# Nanobody replacements against an actinomycete thioesterase-like protein

The target is a fluoroacetyl-CoA-specific thioesterase-like domain-containing protein from Actinomycetes.

Target sequence: MQIWRTPETVDLLTAAVAPGDRIDRSFEVGAGMLTDHVPGSPPVLSTPALIGLLEDTAAGILRPRLAPGASSVGTWIGVHHRAPALSGDRVDVAATVATVAGRWITFDVTASVAGRVIGNGQVTQTLIRATKA

Starting nanobody: QVQLVESGGGVVQAGGSLRLSCAASGSKLYYYPTAWYRQAPGNVRRLVAAILPSSYFKNYEDSVRGRFTISRDNAENTVSLQMNSLKPEDTAIYYCNVDLTSITSTTSYKSWGQGTQVTVSS

Folding the sequences together gives this model.
């Protein structure tokens, strides 16, 4: 990532995060996550749902650490959907901080079913000061 | 220390409705994935519905889709399960669950409520 100007002050977290910080979460694939666009096959985990699990898990590292008035927003997502998952499968998601560049935090993300990678890539969360809407 | 308190269970006739509520203290529910699980007698605890913090994703097991709705009220710090068109097979203890896993956890860390009984009579 190239930064042409000094990022604003990062009083946006109550505790810092660093490369290597990681969480793992598991999710069950259910009806709201499936696509049925493949005739003759069982419904499978949709790409939008896979991306949602990956991004939400990465953002979950930041949410409990947000300072008052701060938010994190997704600003970049690059994910490969490598294999299917079926209804009832347990999807294991890992998110690991890869870089911290001021208010931009990029995570390596991976989703697996029974040890087989079904998706992986990176997401970037940007810390912002929330303004009144 | 996050504490979860379920309410809204009871006895209802088949075809009826109930609304379960789970109130949280000690943290904000919208930080974490939250879910309802249920356990029928002699069975394992199974997912009923889940809701993610930052998305419109709501996830349901197949047997309840179209009948049950999970929702979260961020101002009241509650997650709810509206249960319509209830069937006898919906009889179970219903549990609220929050996935509190963080970068300081060595393993998965989930908090559970004590459960609320739902009984659907024929």
């Amino acid at each position: 990532m190239q930064i042409w100007r000094t990022p604003e002050t990062v009083d946006l977290l109550t505790a810092a995060v660093a490369p290597g910080d990681r969480i793992d979460r598991s999710f069950e694939v259910g009806a709201g996550m499936l696509t049925d666009h493949v005739p003759g096959s069982p419904p499978v985990l949709s790409t939008p749902a896979l991306i949602g699990l990956l991004e939400d898990t990465a953002a979950g590292i930041l949410r409990p650490r947000l300072a008052p008035g701060a938010s994190s927003v997704g600003t970049w997502i690059g994910v490969h959907h490598r294999a299917p998952a079926l209804s009832g499968d347990r999807v294991d998601v890992a998110a690991t901080v890869a870089t911290v560049a001021g208010r931009w935090i990029t995570f390596d993300v991976t989703a697996s079913v029974a040890g087989r990678v079904i998706g992986n890539g990176q997401v970037t969360q940007t810390l912002i000061r929330a303004t009144k809407a | 220390q996050v504490q979860l308190v379920e309410s809204g269970g009871g006895v209802v006739q088949a075809g009826g409705s109930l609304r379960l509520s789970c109130a949280a203290s000690g943290s904000k529910l919208y930080y974490y994935p939250t879910a309802w699980y249920r356990q029928a007698p002699g069975n394992v605890r199974r997912l009923v519905a889940a809701i993610l913090p930052s998305s419109y994703f709501k996830n349901y097991e197949d047997s309840v889709r179209g009948r049950f709705t999970i929702s979260r009220d961020n101002a009241e710090n509650t997650v709810s399960l509206q249960m319509n068109s209830l069937k006898p097979e919906d009889t179970a203890i219903y549990y609220c669950n929050v996935d509190l896993t963080s970068i300081t956890s060595t393993t998965s860390y989930k908090s559970w409520g004590q459960g609320t009984q739902v009984t659907v009579s024929s």

The site combines a target strand (D21 to V29), the following loop (G30 to M33) and a helical surface that includes A49, G52, L53, D56, I61 and R63 to R65. The nanobody's CDR1 lies against target R25, F27, R63 and P64, CDR2 spans the helical surface and loop, and CDR3 follows the strand. Numbering is sequential along each chain and follows no antibody scheme.

All structures and binding effects here are computed, not measured. Each design is compared with the reference, the best design so far, beginning with the starting nanobody.

## Design 1: Y31R/D99M/S102D

Y31R/D99M/S102D is predicted to bind far worse, and the nanobody cannot be placed reliably. In the reference, Y31 rests on target R63 and P64, D99 forms a salt bridge with target R25, and S102 only grazes the strand. Methionine cannot keep that bridge, and R31 would bring like charge near target R63. Either could contribute.

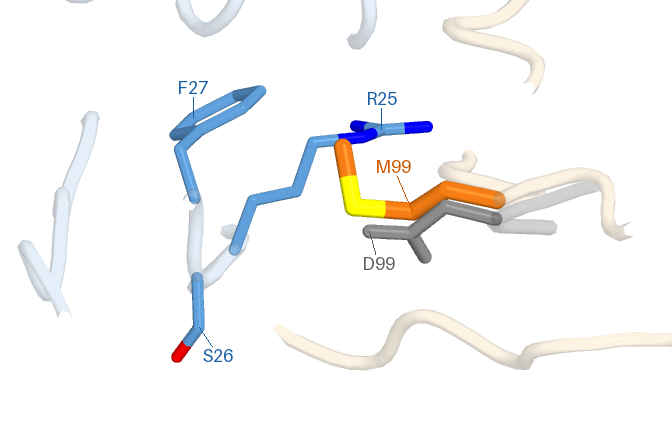
D99M overlaid on the earlier design's pose, with the old side chain gray, the new one orange and target R25, S26 and F27 blue. In every panel, a dashed line is a polar contact in that particular model; only those that persist from model to model count as bonds in the text.

## Design 2: N59P

With N59P, the nanobody is predicted to bind worse. N59 hydrogen-bonds to the backbone of target E28, G30 and A31. Proline stays against target G30 and M33 but has no amide side chain to make those bonds, which probably explains the decline. Binder S54 also loses its side-chain bonds to target D56 and R63.

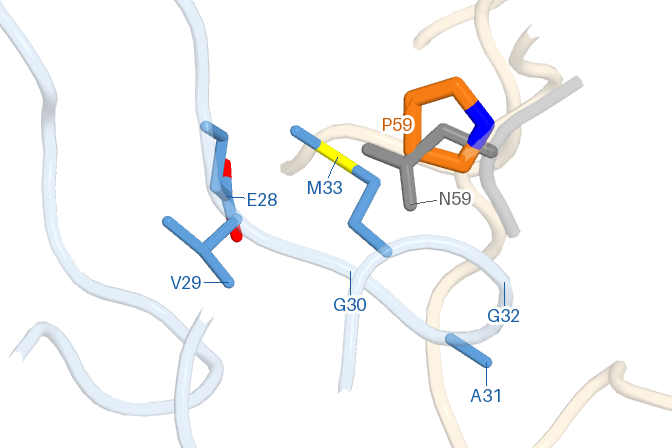
N59P beside target residues E28 to M33.

## Design 3: P53A/Y56F

P53A/Y56F is predicted to bind better and becomes the reference. P53 leans on target D56 and R63, whereas A53 keeps the R63 contact and forms a backbone hydrogen bond to D56, plausibly through the NH that proline lacks. Binder L52 now reaches target L53, although S54 gives up its side-chain bonds. Neither ring at binder position 56 touches the target consistently.

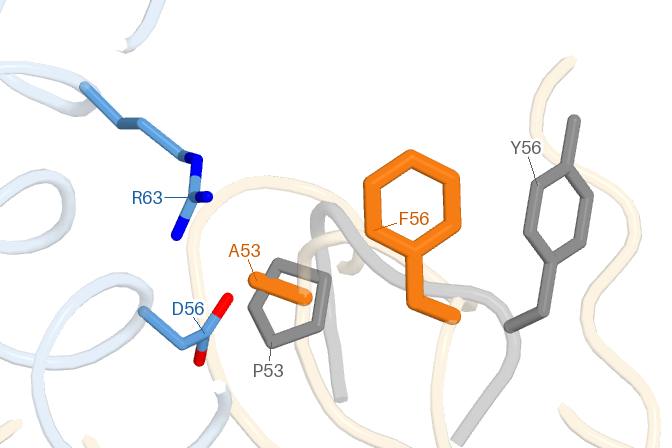
P53A and Y56F with target D56 and R63.

## Design 4: A53P

A53P gives a design that is predicted to bind worse. The backbone bond to target D56 disappears, along with the contacts of binder L52 with target L53 and binder F57 with target P48. Because F56 stays, this reversal isolates position 53 and supports a benefit from alanine itself.

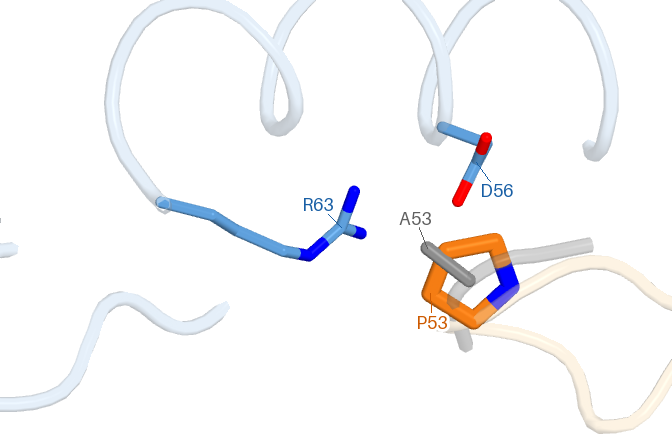
A53P next to target D56 and R63.

## Design 5: F57Y/I103W

The F57Y/I103W design is predicted to bind far worse. Y57 keeps the phenylalanine's contacts and adds a hydrogen bond to the backbone of target P48. I103 fits among target D21, R22, I23, I61 and R65, but tryptophan meets only P64 and R65. Binder T101 loses its backbone bond to target R25, while S108 gains a bond to target D24. The bulky indole may displace CDR3, though neither replacement is tested alone.

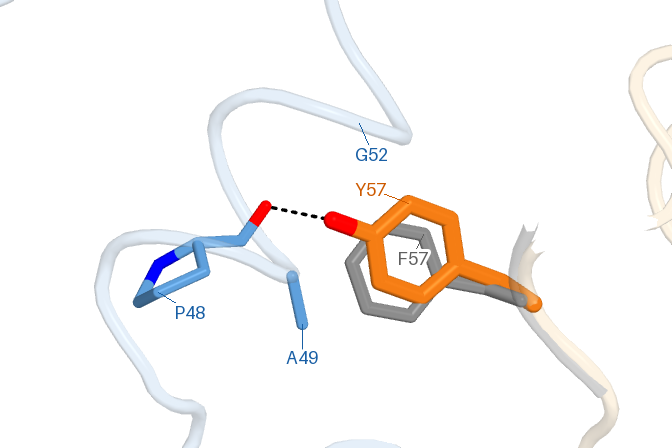
F57Y with target P48, A49 and G52.

## Design 6: Y31D/S54T/D99I

Carrying Y31D/S54T/D99I, the nanobody is predicted to bind far worse, and no dependable complex emerges. The replacements remove the ring lying on target R63 and P64, add a branch where the binder backbone bonds to target D56, and take away the charge paired with target R25. Their effects cannot be separated.

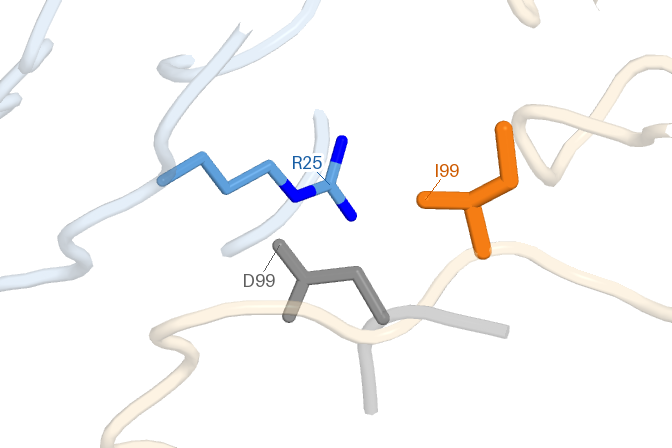
D99I beside target R25.

## Design 7: F57L

F57L is predicted to bind better and is carried forward with A53 and F56. Phenylalanine lies over target P48, A49 and G52, while leucine keeps A49 and turns to M33 and L53. The smaller, branched side chain seems to fit better between these hydrophobic target residues than a flat ring does.

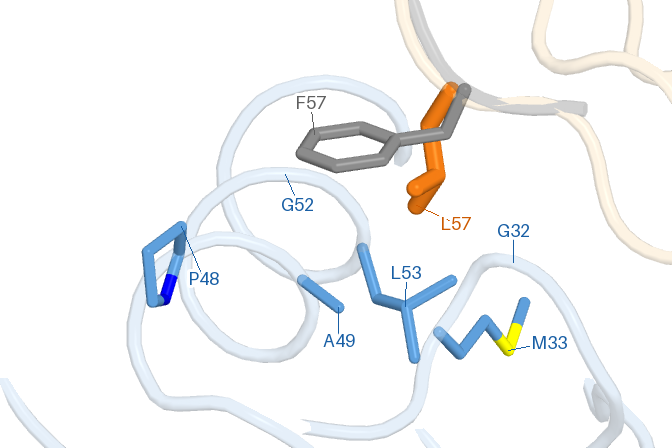
F57L among target M33, P48, A49, G52 and L53.

## Design 8: Y30E/P33N

Y30E/P33N is predicted to bind far worse, with its position on the target left uncertain. In the reference, Y30 only brushes target R63, whereas P33 sits against target R25 and F27. Putting a polar amide in place of that rigid, nonpolar ring is the likelier cause, but the pair does not establish it.

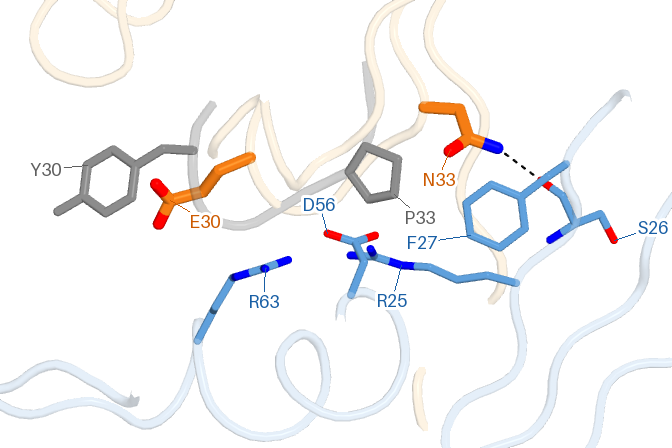
P33N and Y30E with target R25, F27, D56 and R63.

## Design 9: F56G/D99W

With F56G/D99W, the design is predicted to bind far worse and yields no trustworthy structure of the complex. Tryptophan puts a large neutral ring where D99 pairs with target R25. Binder F56 has no lasting contact to lose, although glycine could loosen CDR2.

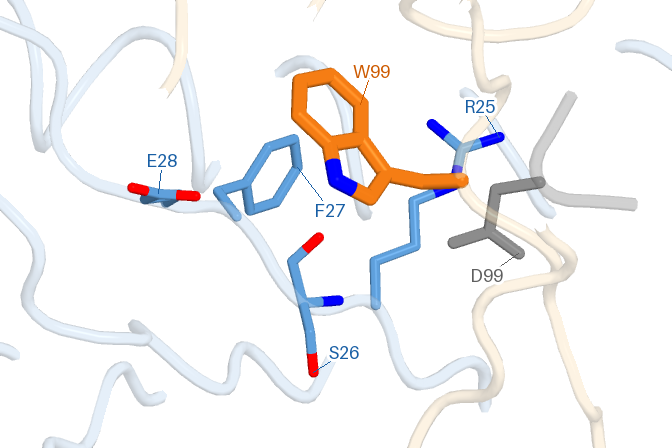
D99W beside target residues R25 to E28.

## Design 10: P33D/L52K/I103R

The combination P33D/L52K/I103R is predicted to bind far worse, and its contacts cannot be read with confidence. Each replacement puts a charge at a nonpolar contact position. Binder P33 and L52 both cover target F27, and I103 lies by target I61, R22 and R65. Burying charge, or placing arginine among arginines, is probably costly.

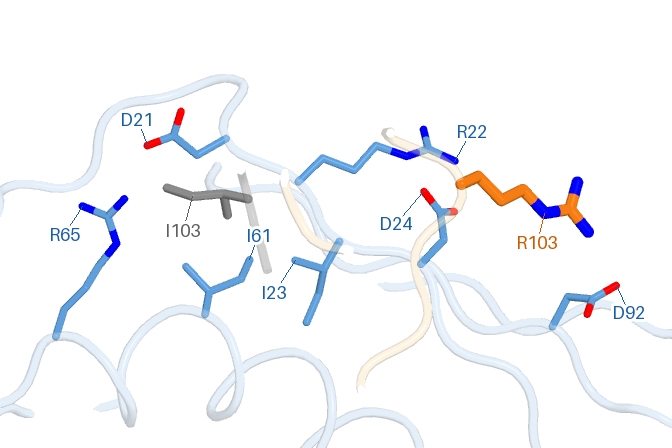
I103R overlaid on the earlier design's pose, near target D21 to D24, I61 and R65.

## Design 11: Y31Q

Y31Q is predicted to bind about as well as the reference and is not kept. Glutamine lies against target R63 and P64 as tyrosine does, and binder S54 regains its side-chain bond to target D56. This contact apparently does not require an aromatic ring.

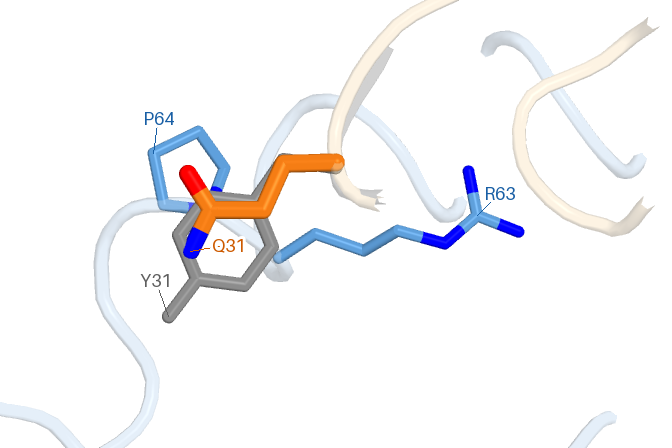
Y31Q next to target R63 and P64.

## Design 12: L57H/D99Q

L57H/D99Q produces a design predicted to bind far worse. The more polar histidine keeps target A49 but loses M33 and L53. Q99 retains the backbone bond and packing with target R25 and adds a bond to the backbone of target S26, yet forms no salt bridge. Contacts also shift at binder A53, S54, T101 and I103. Lost hydrophobic packing and lost charge pairing are both plausible causes.

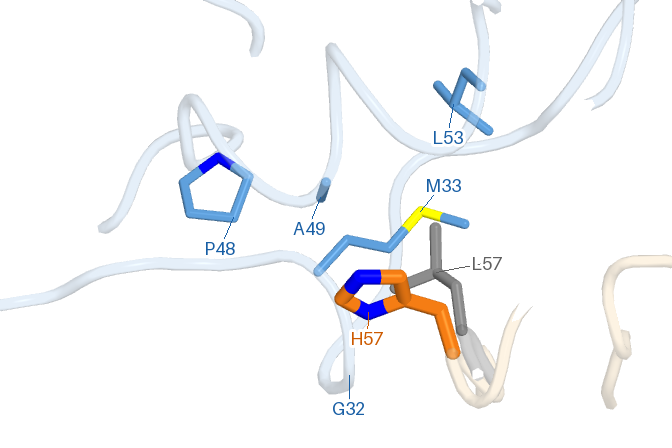
L57H among target M33, P48, A49 and L53.

## Design 13: Y109K

Y109K leaves predicted binding about the same, so the reference keeps Y109. Neither side chain engages the target steadily, which may be why a new charge here matters so little.

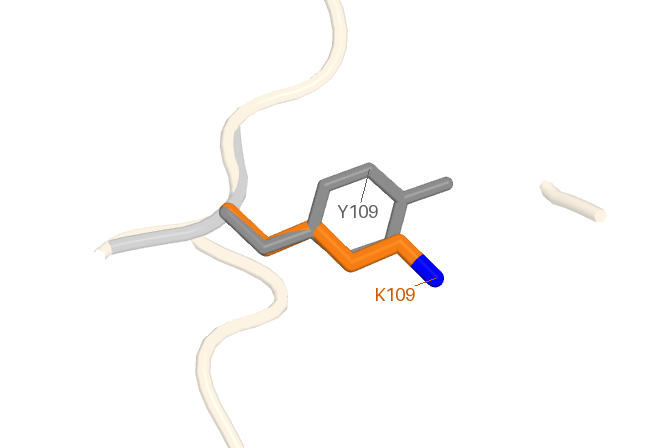
Y109K, with no target residue near enough to draw.

## Design 14: Y30E/S108T/K110Y

Y30E/S108T/K110Y is predicted to bind better, and all three replacements enter the reference. E30 skims target R63 as Y30 does, position 108 still has no stable contact, and Y110 gains a glancing one with target S26. Binder S54 recovers its side-chain bond to target D56. These small changes do not clearly explain the gain. Since E30 is tolerated here, P33N looks more suspect in design 8.

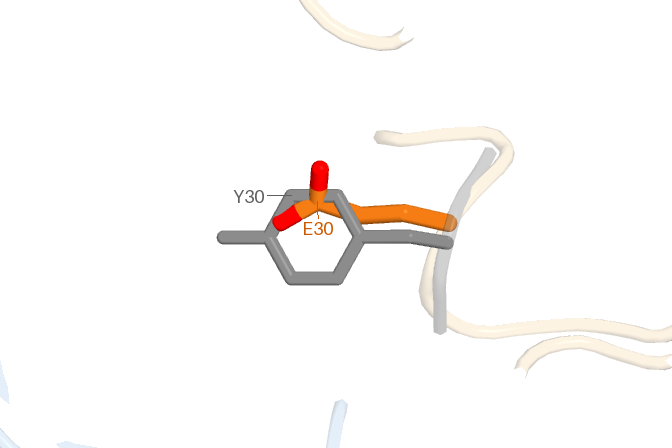
Y30E, with no target residue within drawing distance.

## Design 15: A53P/L57F

The double reversal A53P/L57F is predicted to bind worse. Proline again removes the backbone bond to target D56, and phenylalanine trades target M33 and L53 for G52. Binder L52 loses target L53, and S54 loses its side-chain bond to target D56. The result agrees with designs 4 and 7.

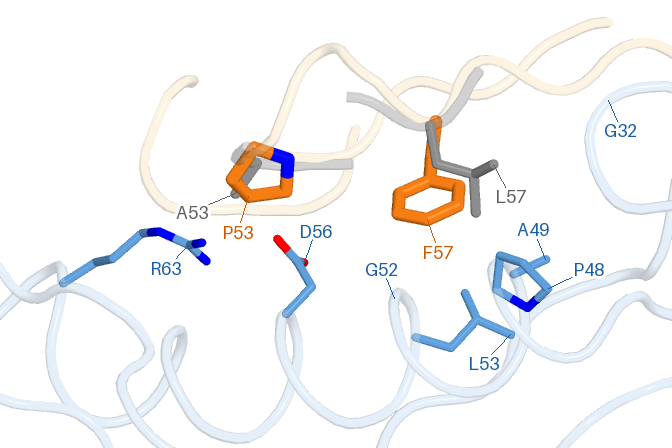
L57F and A53P with target A49, G52, L53, D56 and R63.

## Design 16: L52F

With L52F, the nanobody is predicted to bind worse. The ring keeps target F27 and L53 but leaves D56 for M33, while binder L57 shifts from target M33 to G52. The larger residue may crowd its neighbor on a patch that two leucines share comfortably.

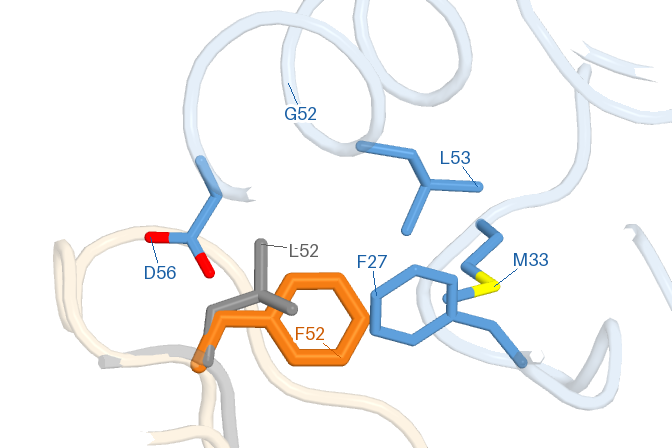
L52F among target F27, M33, G52, L53 and D56.

## Design 17: P33A/T108V

P33A/T108V is predicted to bind far worse, with no reliable placement on the target. Alanine removes the ring that meets target R25 and F27, whereas T108 has no persistent contact. Together with designs 8 and 10, this points toward P33, although an effect of valine on CDR3 remains possible.

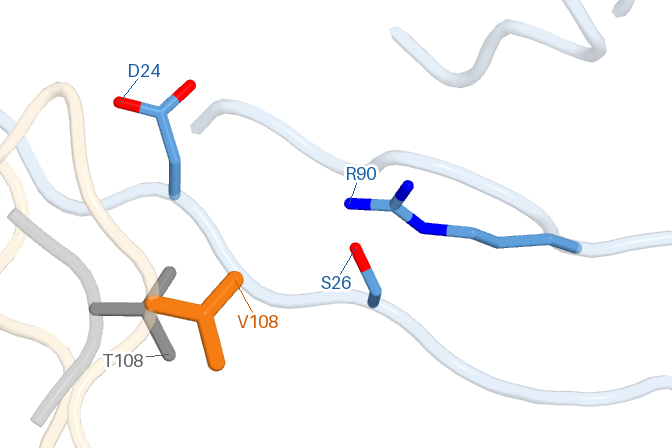
T108V overlaid on the earlier design's pose, with target D24, S26 and R90.

## The resulting nanobody

The best overall is design 14, which carries Y30E/P53A/Y56F/F57L/S108T/K110Y. It is predicted to bind far better than the starting nanobody, and its interface is modelled with confidence.

Final sequence: QVQLVESGGGVVQAGGSLRLSCAASGSKLEYYPTAWYRQAPGNVRRLVAAILASSFLKNYEDSVRGRFTISRDNAENTVSLQMNSLKPEDTAIYYCNVDLTSITSTTTYYSWGQGTQVTVSS

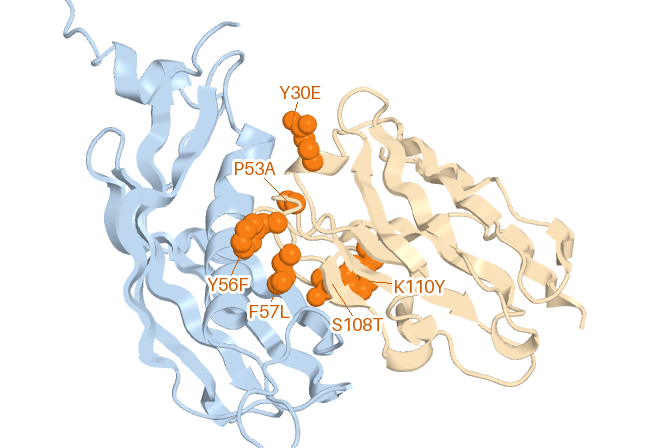
The whole final complex, with the target pale blue, the binder pale orange and side chains that differ from the start as orange spheres.

## What this target wants from a binder

The clearest evidence concerns CDR2, where single replacements isolate the effects. The predictions favor leucine over phenylalanine at binder positions 52 and 57, which together cover target F27, M33, A49 and L53. They favor alanine over proline at 53, leaving the backbone free to bond to target D56 alongside binder S54. At 59 they favor asparagine, whose amide holds the target backbone at E28, G30 and A31.

The predictions also favor keeping binder P33 against target R25 and F27, an acidic D99 opposite target R25, and an aliphatic I103 between strand and helix. Every design altering one of these is predicted to bind far worse, but each carries other replacements too, so the individual roles remain inferred. Binder position 31 accepts glutamine, and the peripheral positions 30, 56, 108, 109 and 110 each tolerate at least one replacement.

The changes to avoid, on these predictions, are proline where a hydrogen bond donor is needed, extra bulk or charge at the hydrophobic contacts, and loss of the salt bridge to target R25.